Engineer: The target is a TetR/AcrR family transcriptional regulator from an unclassified Streptomyces.

Target sequence: MPTARESLLDAAHEAVSTRPWTGVRMVELAASAGVSRQTLYNEFGNKDGLGRALVHHRVEGFLRGAAAVAAQAVRGGADPPTGLAVAAGWMLRTIGGEPIVRCALTGCWTGRMPPAARGEPGTPQELADELLRRLVAALAADAARAELLHLACDAGLRLALSYVVVPVPGAEDEACTRIHDVTRALL

Starting nanobody, numbered sequentially: EVQLQASGGGLVQPGGSLRLSCAASGITDEILLMSWYRQAPGKQREVVATIFRNGKLSYQDSVEGRFTISRDMAKNTVYLQMNSLKPEDTAVYFCNAYTLGDDFSIYWGQGTQVTVSS

Here is the predicted structure of the unmutated complex.
Amino acid sequence: MPTARESLLDAAHEAVSTRPWTGVRMVELAASAGVSRQTLYNEFGNKDGLGRALVHHRVEGFLRGAAAVAAQAVRGGADPPTGLAVAAGWMLRTIGGEPIVRCALTGCWTGRMPPAARGEPGTPQELADELLRRLVAALAADAARAELLHLACDAGLRLALSYVVVPVPGAEDEACTRIHDVTRALL
Amino acid sequence: EVQLQASGGGLVQPGGSLRLSCAASGITDEILLMSWYRQAPGKQREVVATIFRNGKLSYQDSVEGRFTISRDMAKNTVYLQMNSLKPEDTAVYFCNAYTLGDDFSIYWGQGTQVTVSS
């Protein structure tokens, strides 16, 4: 069973996928999530609090998800170029259902999404740096390998983010193959 | 129920050839890539060759020029043509499939033994 907090965040995410944040009402979210209004206010305080929690939740899930894919691949025996490539494919597939994460990574916040809090979720550069740190940690066997991988992963990540900004048909395949090739060439 | 079956292994002399196949069944999500791996006794599993959904190929340096990966898209089957085999290629060969639907998954199958010995 999902917690009340999880249910409310899921309902809020679904709501912003279909309508602007300004049109989302706390009473409707509570009803959607099957919880009382008091529970919603206890969890988040107000709509701004819910919005900030939602932004943090989606961004953190995206960062964790990308690193988890890379880690899963390498634990299975994949080399770092393959691990980074599949993580990029996952990111490009996942970003299509993550309008909040897209705003966070590009810095292009619209009135349709919850407002970014000061210092949360961070600037696009800070998020890219954090994602890079997590990807390198997932792919490297030790500190020496991490240093060698850092340049290659940075280049590969920046290429993946370019497909977020300028979408092309087949972006998942492009991300996988181009990032694999670039990463392999730099290592 | 997802199953991958690798076959085509055997005993061969140095310089010989083998063709492995790996049939995947039960996969409902799109396959992002398929790879061949090998594991020699006492060693860690290592990737040998990869074929991506868009047809791009990649090979481990030690097998490039000798091994060729290919696929049959209709059967979700991947092949590994191994030429100019060396004793160092002796290993159990495995295939896997990386899928991306709502979630990311990796499916592994049973391996097939390749032994290169005079």

Analyst: All structures and binding effects here are predicted from modelled interfaces, not measured.

Engineer: What does S58P+Y59F+Y98S+G101A do? In the nanobody's CDR2, S58 and the Y59 backbone hydrogen-bond to target R184, with S58 also bonding H180. In CDR3, Y98 rests against target A73 and V86, and G101 grazes target R93.

Analyst: It underperforms badly in silico and has no reliable pose. Proline removes a hydrogen-bonding group and serine an aromatic ring, so either may contribute.

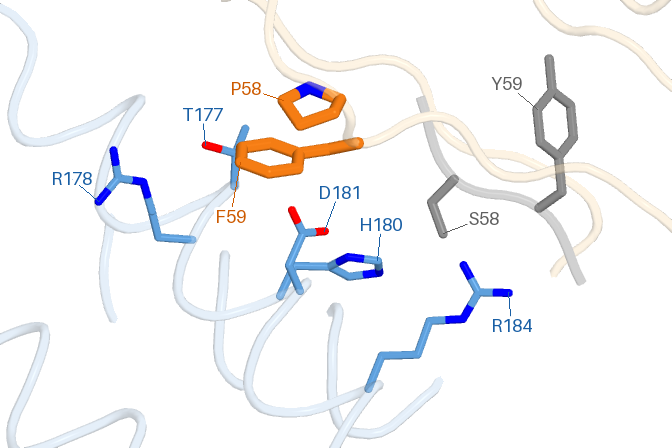
Y59F and S58P overlaid on the earlier pose near target H180 and R184, with old side chains gray, new ones orange and target residues blue. Throughout, dashed lines are the polar contacts of just the one model drawn; the text follows the consensus of the predictions, so the two can differ.

Engineer: And L32N+S58F+L100N+G101N? CDR1's L32 contacts target V86 and C176, while CDR3's L100 lies against target W90 and R93.

Analyst: Predicted affinity decreases sharply, and the binding mode is uncertain. Polar amides probably suit those greasy contacts poorly, though the mutations' effects are inseparable.

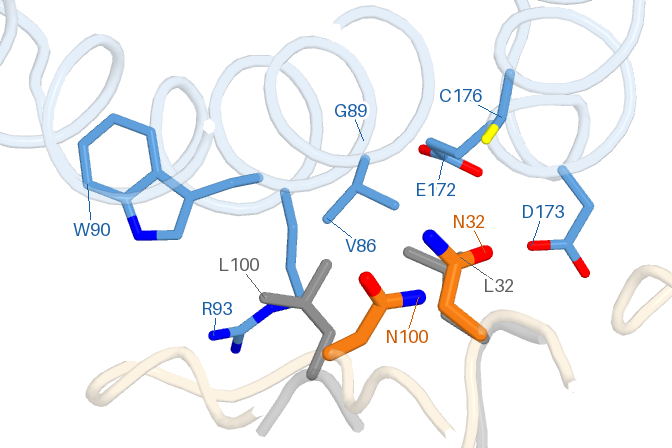
L100N and L32N near target V86, W90, R93 and C176.

Engineer: What about T99D, at a CDR3 position without steady target contact?

Analyst: It outperforms the start in silico and becomes the running best. D99 makes no steady contact either, but framework V47 gains a backbone hydrogen bond to target G77 and meets A78 in the same loop. The effect is presumably indirect.

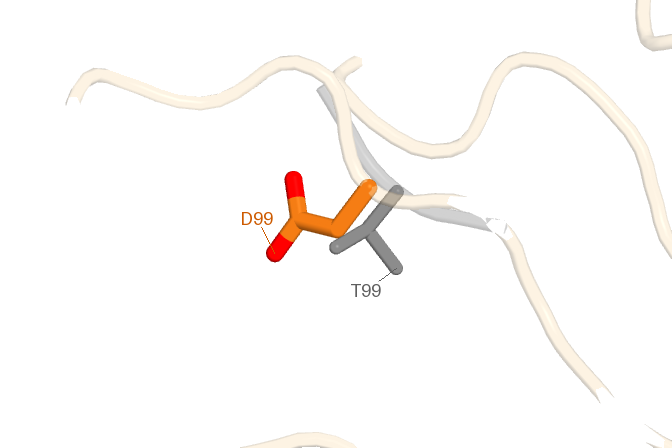
T99D, with no target residue close enough to draw.

Engineer: Keeping D99, how does F52H+N54Y+Y98M+F104M fare? CDR2's F52 covers target C176, T177 and H180, and its N54 meets target D173. CDR3's F104 sits against target V69, Q72 and V86.

Analyst: Predicted affinity falls steeply, with no dependable complex. Replacing three contacting aromatics together may disrupt too much packing.

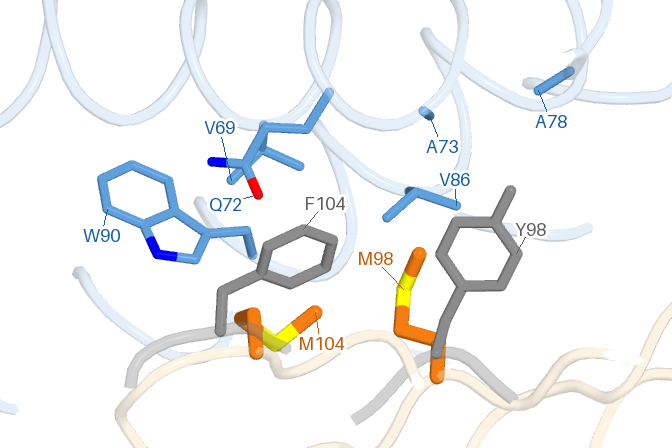
F104M and Y98M overlaid on the earlier pose near target V69, A73 and V86.

Engineer: Take E30Y+R53N+S58E+Y98H. CDR1's E30 forms a salt bridge with target R93. CDR2's R53 pairs with target E172 and D173, despite the like-charged R93 nearby.

Analyst: This variant heavily underperforms in silico, and its placement is unresolved. Removing both charged partners is one possible cause.

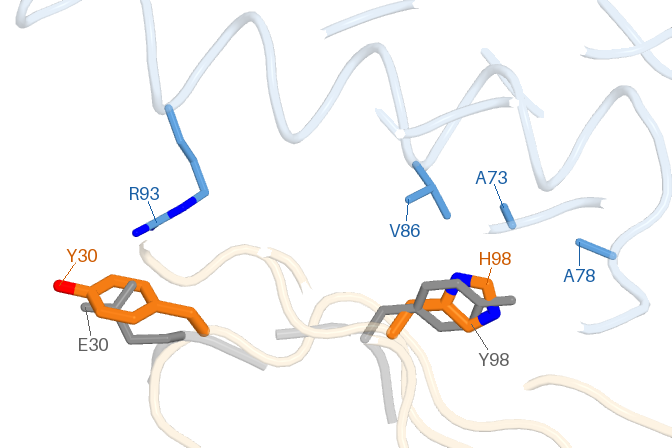
Y98H and E30Y near target A73, V86 and R93.

Engineer: What happens with R53H+Y98Q+L100H+F104V? The nanobody's L100 now lies against target G89 and W90, its backbone bonded to R93.

Analyst: The decrease in predicted affinity is large, and no trustworthy pose emerges. CDR3's contacting side chains become smaller or more polar, which plausibly loosens their fit.

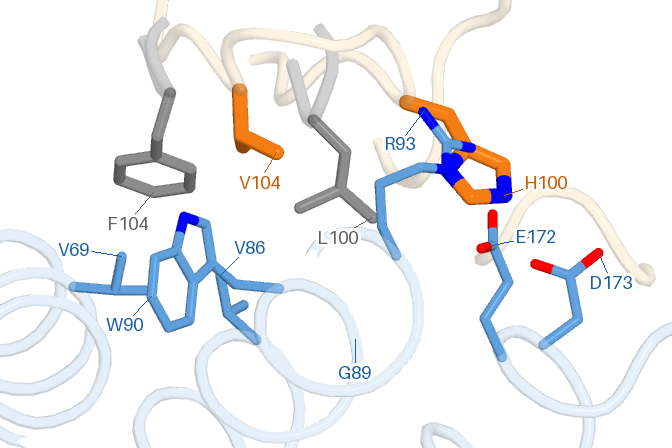
L100H and F104V overlaid on the earlier pose near target V69, V86 and W90.

Engineer: How about E30N+L33A+T50V+K56R? E30 pairs with target R93, and CDR1's L33 brushes target V86. In CDR2, T50 has no steady contact, while K56 meets target T177 and pairs with D181.

Analyst: Predicted affinity increases, making this the running best. N30 hydrogen-bonds to target R93, A33 loses contact, V50 grazes target T82, and R56 keeps lysine's partners. Elsewhere, L32 gains packing with target V86, N54 bonds to target T177, and F52 trades target C176 for A85. The smaller A33 may let its neighbours settle, but no mutation can be credited alone.

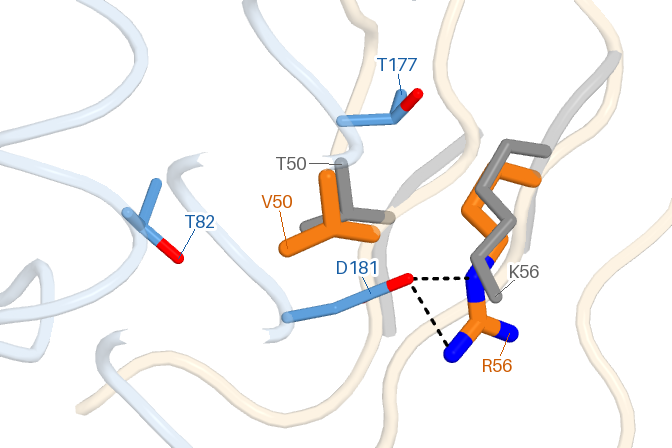
K56R and T50V near target T82, T177 and D181.

Engineer: With those carried forward, what does F104S do? The ring contacts target V69, Q72 and V86.

Analyst: It underperforms the running best in silico. Serine loses those contacts and only skims target W90, suggesting that this largely nonpolar patch needs a bulky hydrophobic partner.

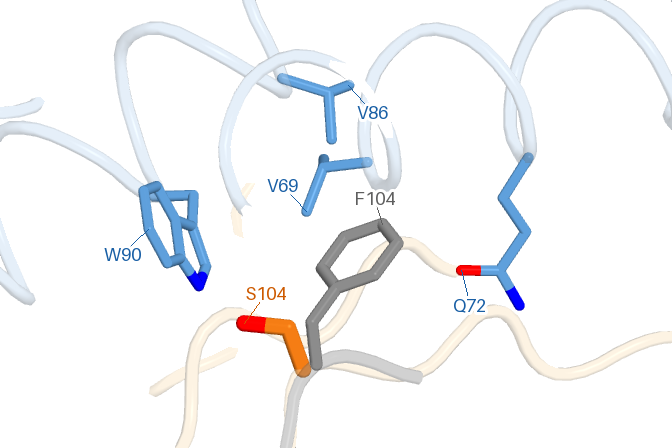
F104S near target V69, Q72, V86 and W90.

Engineer: Consider T28I+D29S+N30G+A33L, all in CDR1. T28 and A33 lack steady contacts, D29 grazes target R93, and N30 hydrogen-bonds to it.

Analyst: Predicted affinity decreases. I28 and S29 make no steady contact, G30 loses the bond, and L33 brushes target V86 and C176. F52 shifts from target A85 back to C176, L32 loses packing with target V86, and framework R45 with target G76. Framework E64's salt bridge to target R184 evidently cannot compensate. This fits a preference for alanine at 33, though the lost hydrogen bond could also explain it.

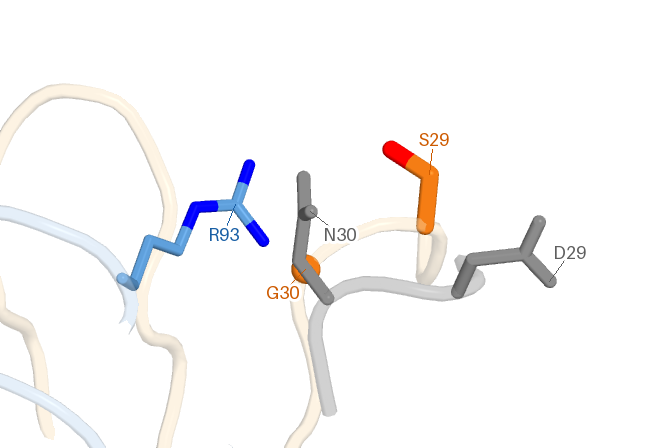
N30G and D29S near target R93.

Engineer: And D29Y+G101K+F104K+I106E? D29 and G101 lightly touch target R93, F104 covers the target's V69 patch, and CDR3's I106 meets target Q72.

Analyst: In silico it underperforms by a wide margin, without a credible pose. Lysines may be unwelcome beside positive R93 and on the nonpolar patch.

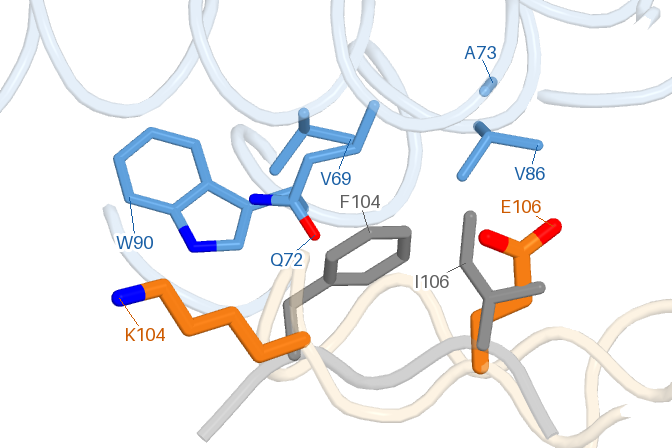
F104K and I106E overlaid on the earlier pose near target V69, Q72 and V86.

Engineer: What of N30W+R53K+L100W+F104S? N30 and the L100 backbone bond to target R93, and R53 pairs with target E172 and D173.

Analyst: Predicted affinity drops far, leaving the pose undetermined. F104S is already unfavorable alone, and the tryptophans may add crowding around target R93.

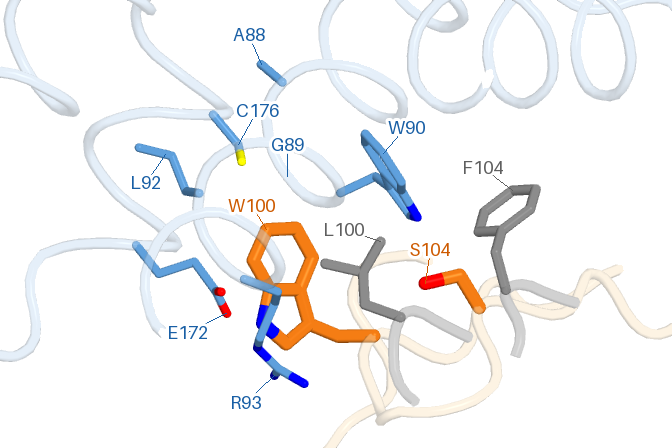
L100W and F104S overlaid on the earlier pose near target G89, W90 and R93.

Engineer: How does Y98F compare? The tyrosine now contacts target A73, T82 and V86.

Analyst: Predicted affinity decreases greatly. Phenylalanine keeps the same partners, and the only contact lost is between framework R45 and target G76. The hydroxyl appears important, but the contacts don't explain so large an effect.

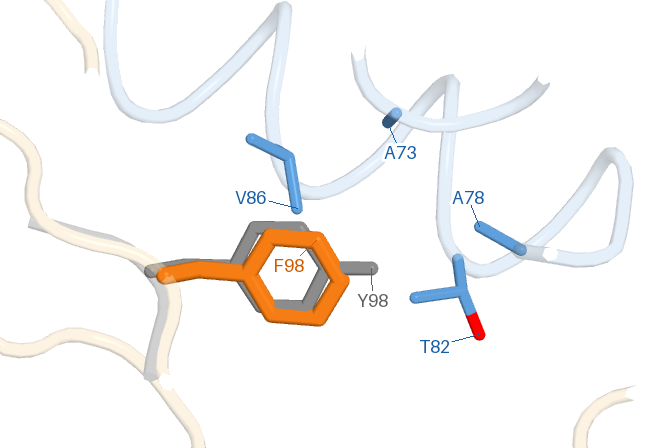
Y98F near target A73, A78, T82 and V86.

Engineer: And Y59F alone, where the backbone bonds to target R184?

Analyst: Predicted affinity is essentially unchanged, so the running best keeps tyrosine. The bond persists, as expected for a backbone interaction that doesn't use the hydroxyl.

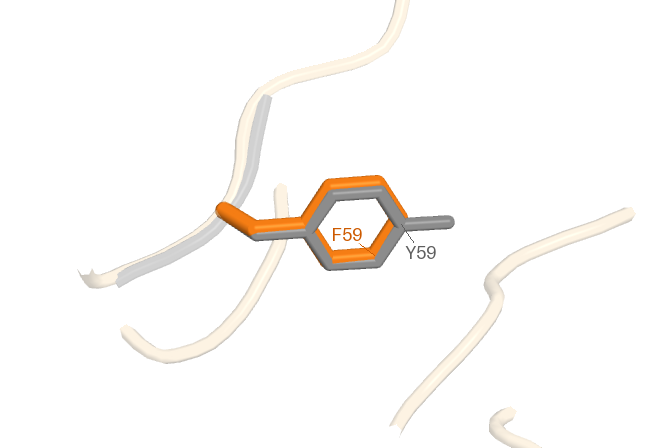
Y59F, with no target residue close enough to draw.

Engineer: What about R53H+Y59I+L100R+F104T? Besides Y59's backbone bond, these residues meet the target's E172 and D173, its W90, and its V69 patch.

Analyst: It underperforms severely in silico, with no settled binding mode. Histidine probably weakens the salt bridges, while R100 could repel target R93.

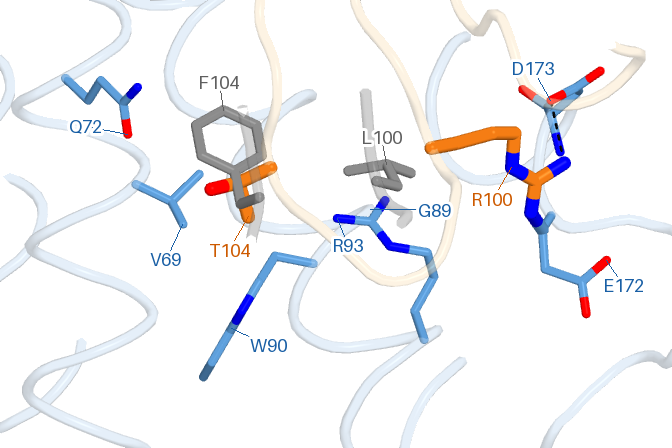
L100R and F104T near target V69, W90 and R93.

Engineer: And L32D+R53K+N54S+L100I? The leucines contact target V86, C176, G89 and W90. R53 and N54 meet target D173, with N54 also bonding T177.

Analyst: Predicted affinity falls a long way, and the pose is unreliable. Burying aspartate against target V86 is a plausible cost, but the milder mutations may contribute too.

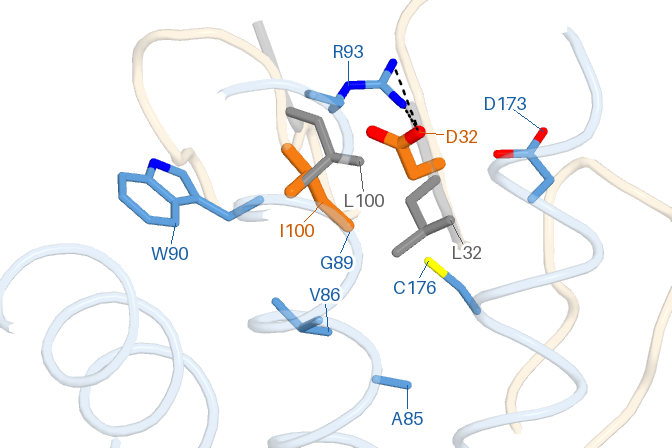
L100I and L32D near target V86, W90 and C176.

Engineer: Which design comes out best overall?

Analyst: E30N+L33A+T50V+K56R+T99D, which far outperforms the start in silico and has a confidently modelled interface.

Final sequence: EVQLQASGGGLVQPGGSLRLSCAASGITDNILAMSWYRQAPGKQREVVAVIFRNGRLSYQDSVEGRFTISRDMAKNTVYLQMNSLKPEDTAVYFCNAYDLGDDFSIYWGQGTQVTVSS

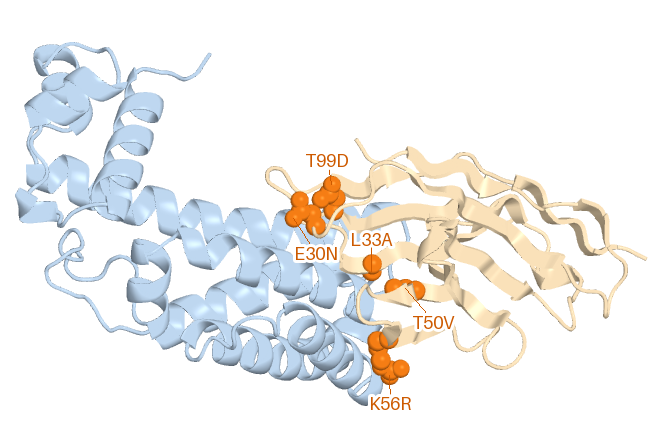
The final complex, target pale blue and nanobody pale orange, with side chains that differ from the start as orange spheres.

Engineer: What does this target want from a binder?

Analyst: The predictions favor hydrophobic cover for its helices around V69, A73, V86 and W90. Single mutations support tyrosine specifically at nanobody position 98 and a bulky ring at 104. L32, F52 and L100 extend that cover, though their replacements all come with other mutations.

Around it, the models favor polar partners: N30 for target R93, positive R53 for target E172 and D173, positive R56 for target D181, and N54 and S58 for target T177 and H180. Framework Y37, R45, V47 and W108 hold the target's G76–D79 stretch, and D61 pairs with target R184. D99 helps without steady contact, while position 59 tolerates phenylalanine.

The predictions argue against removing the Y98 hydroxyl or shrinking F104 to serine and, less directly, against putting polar or charged groups at the hydrophobic contacts or replacing several of those residues together.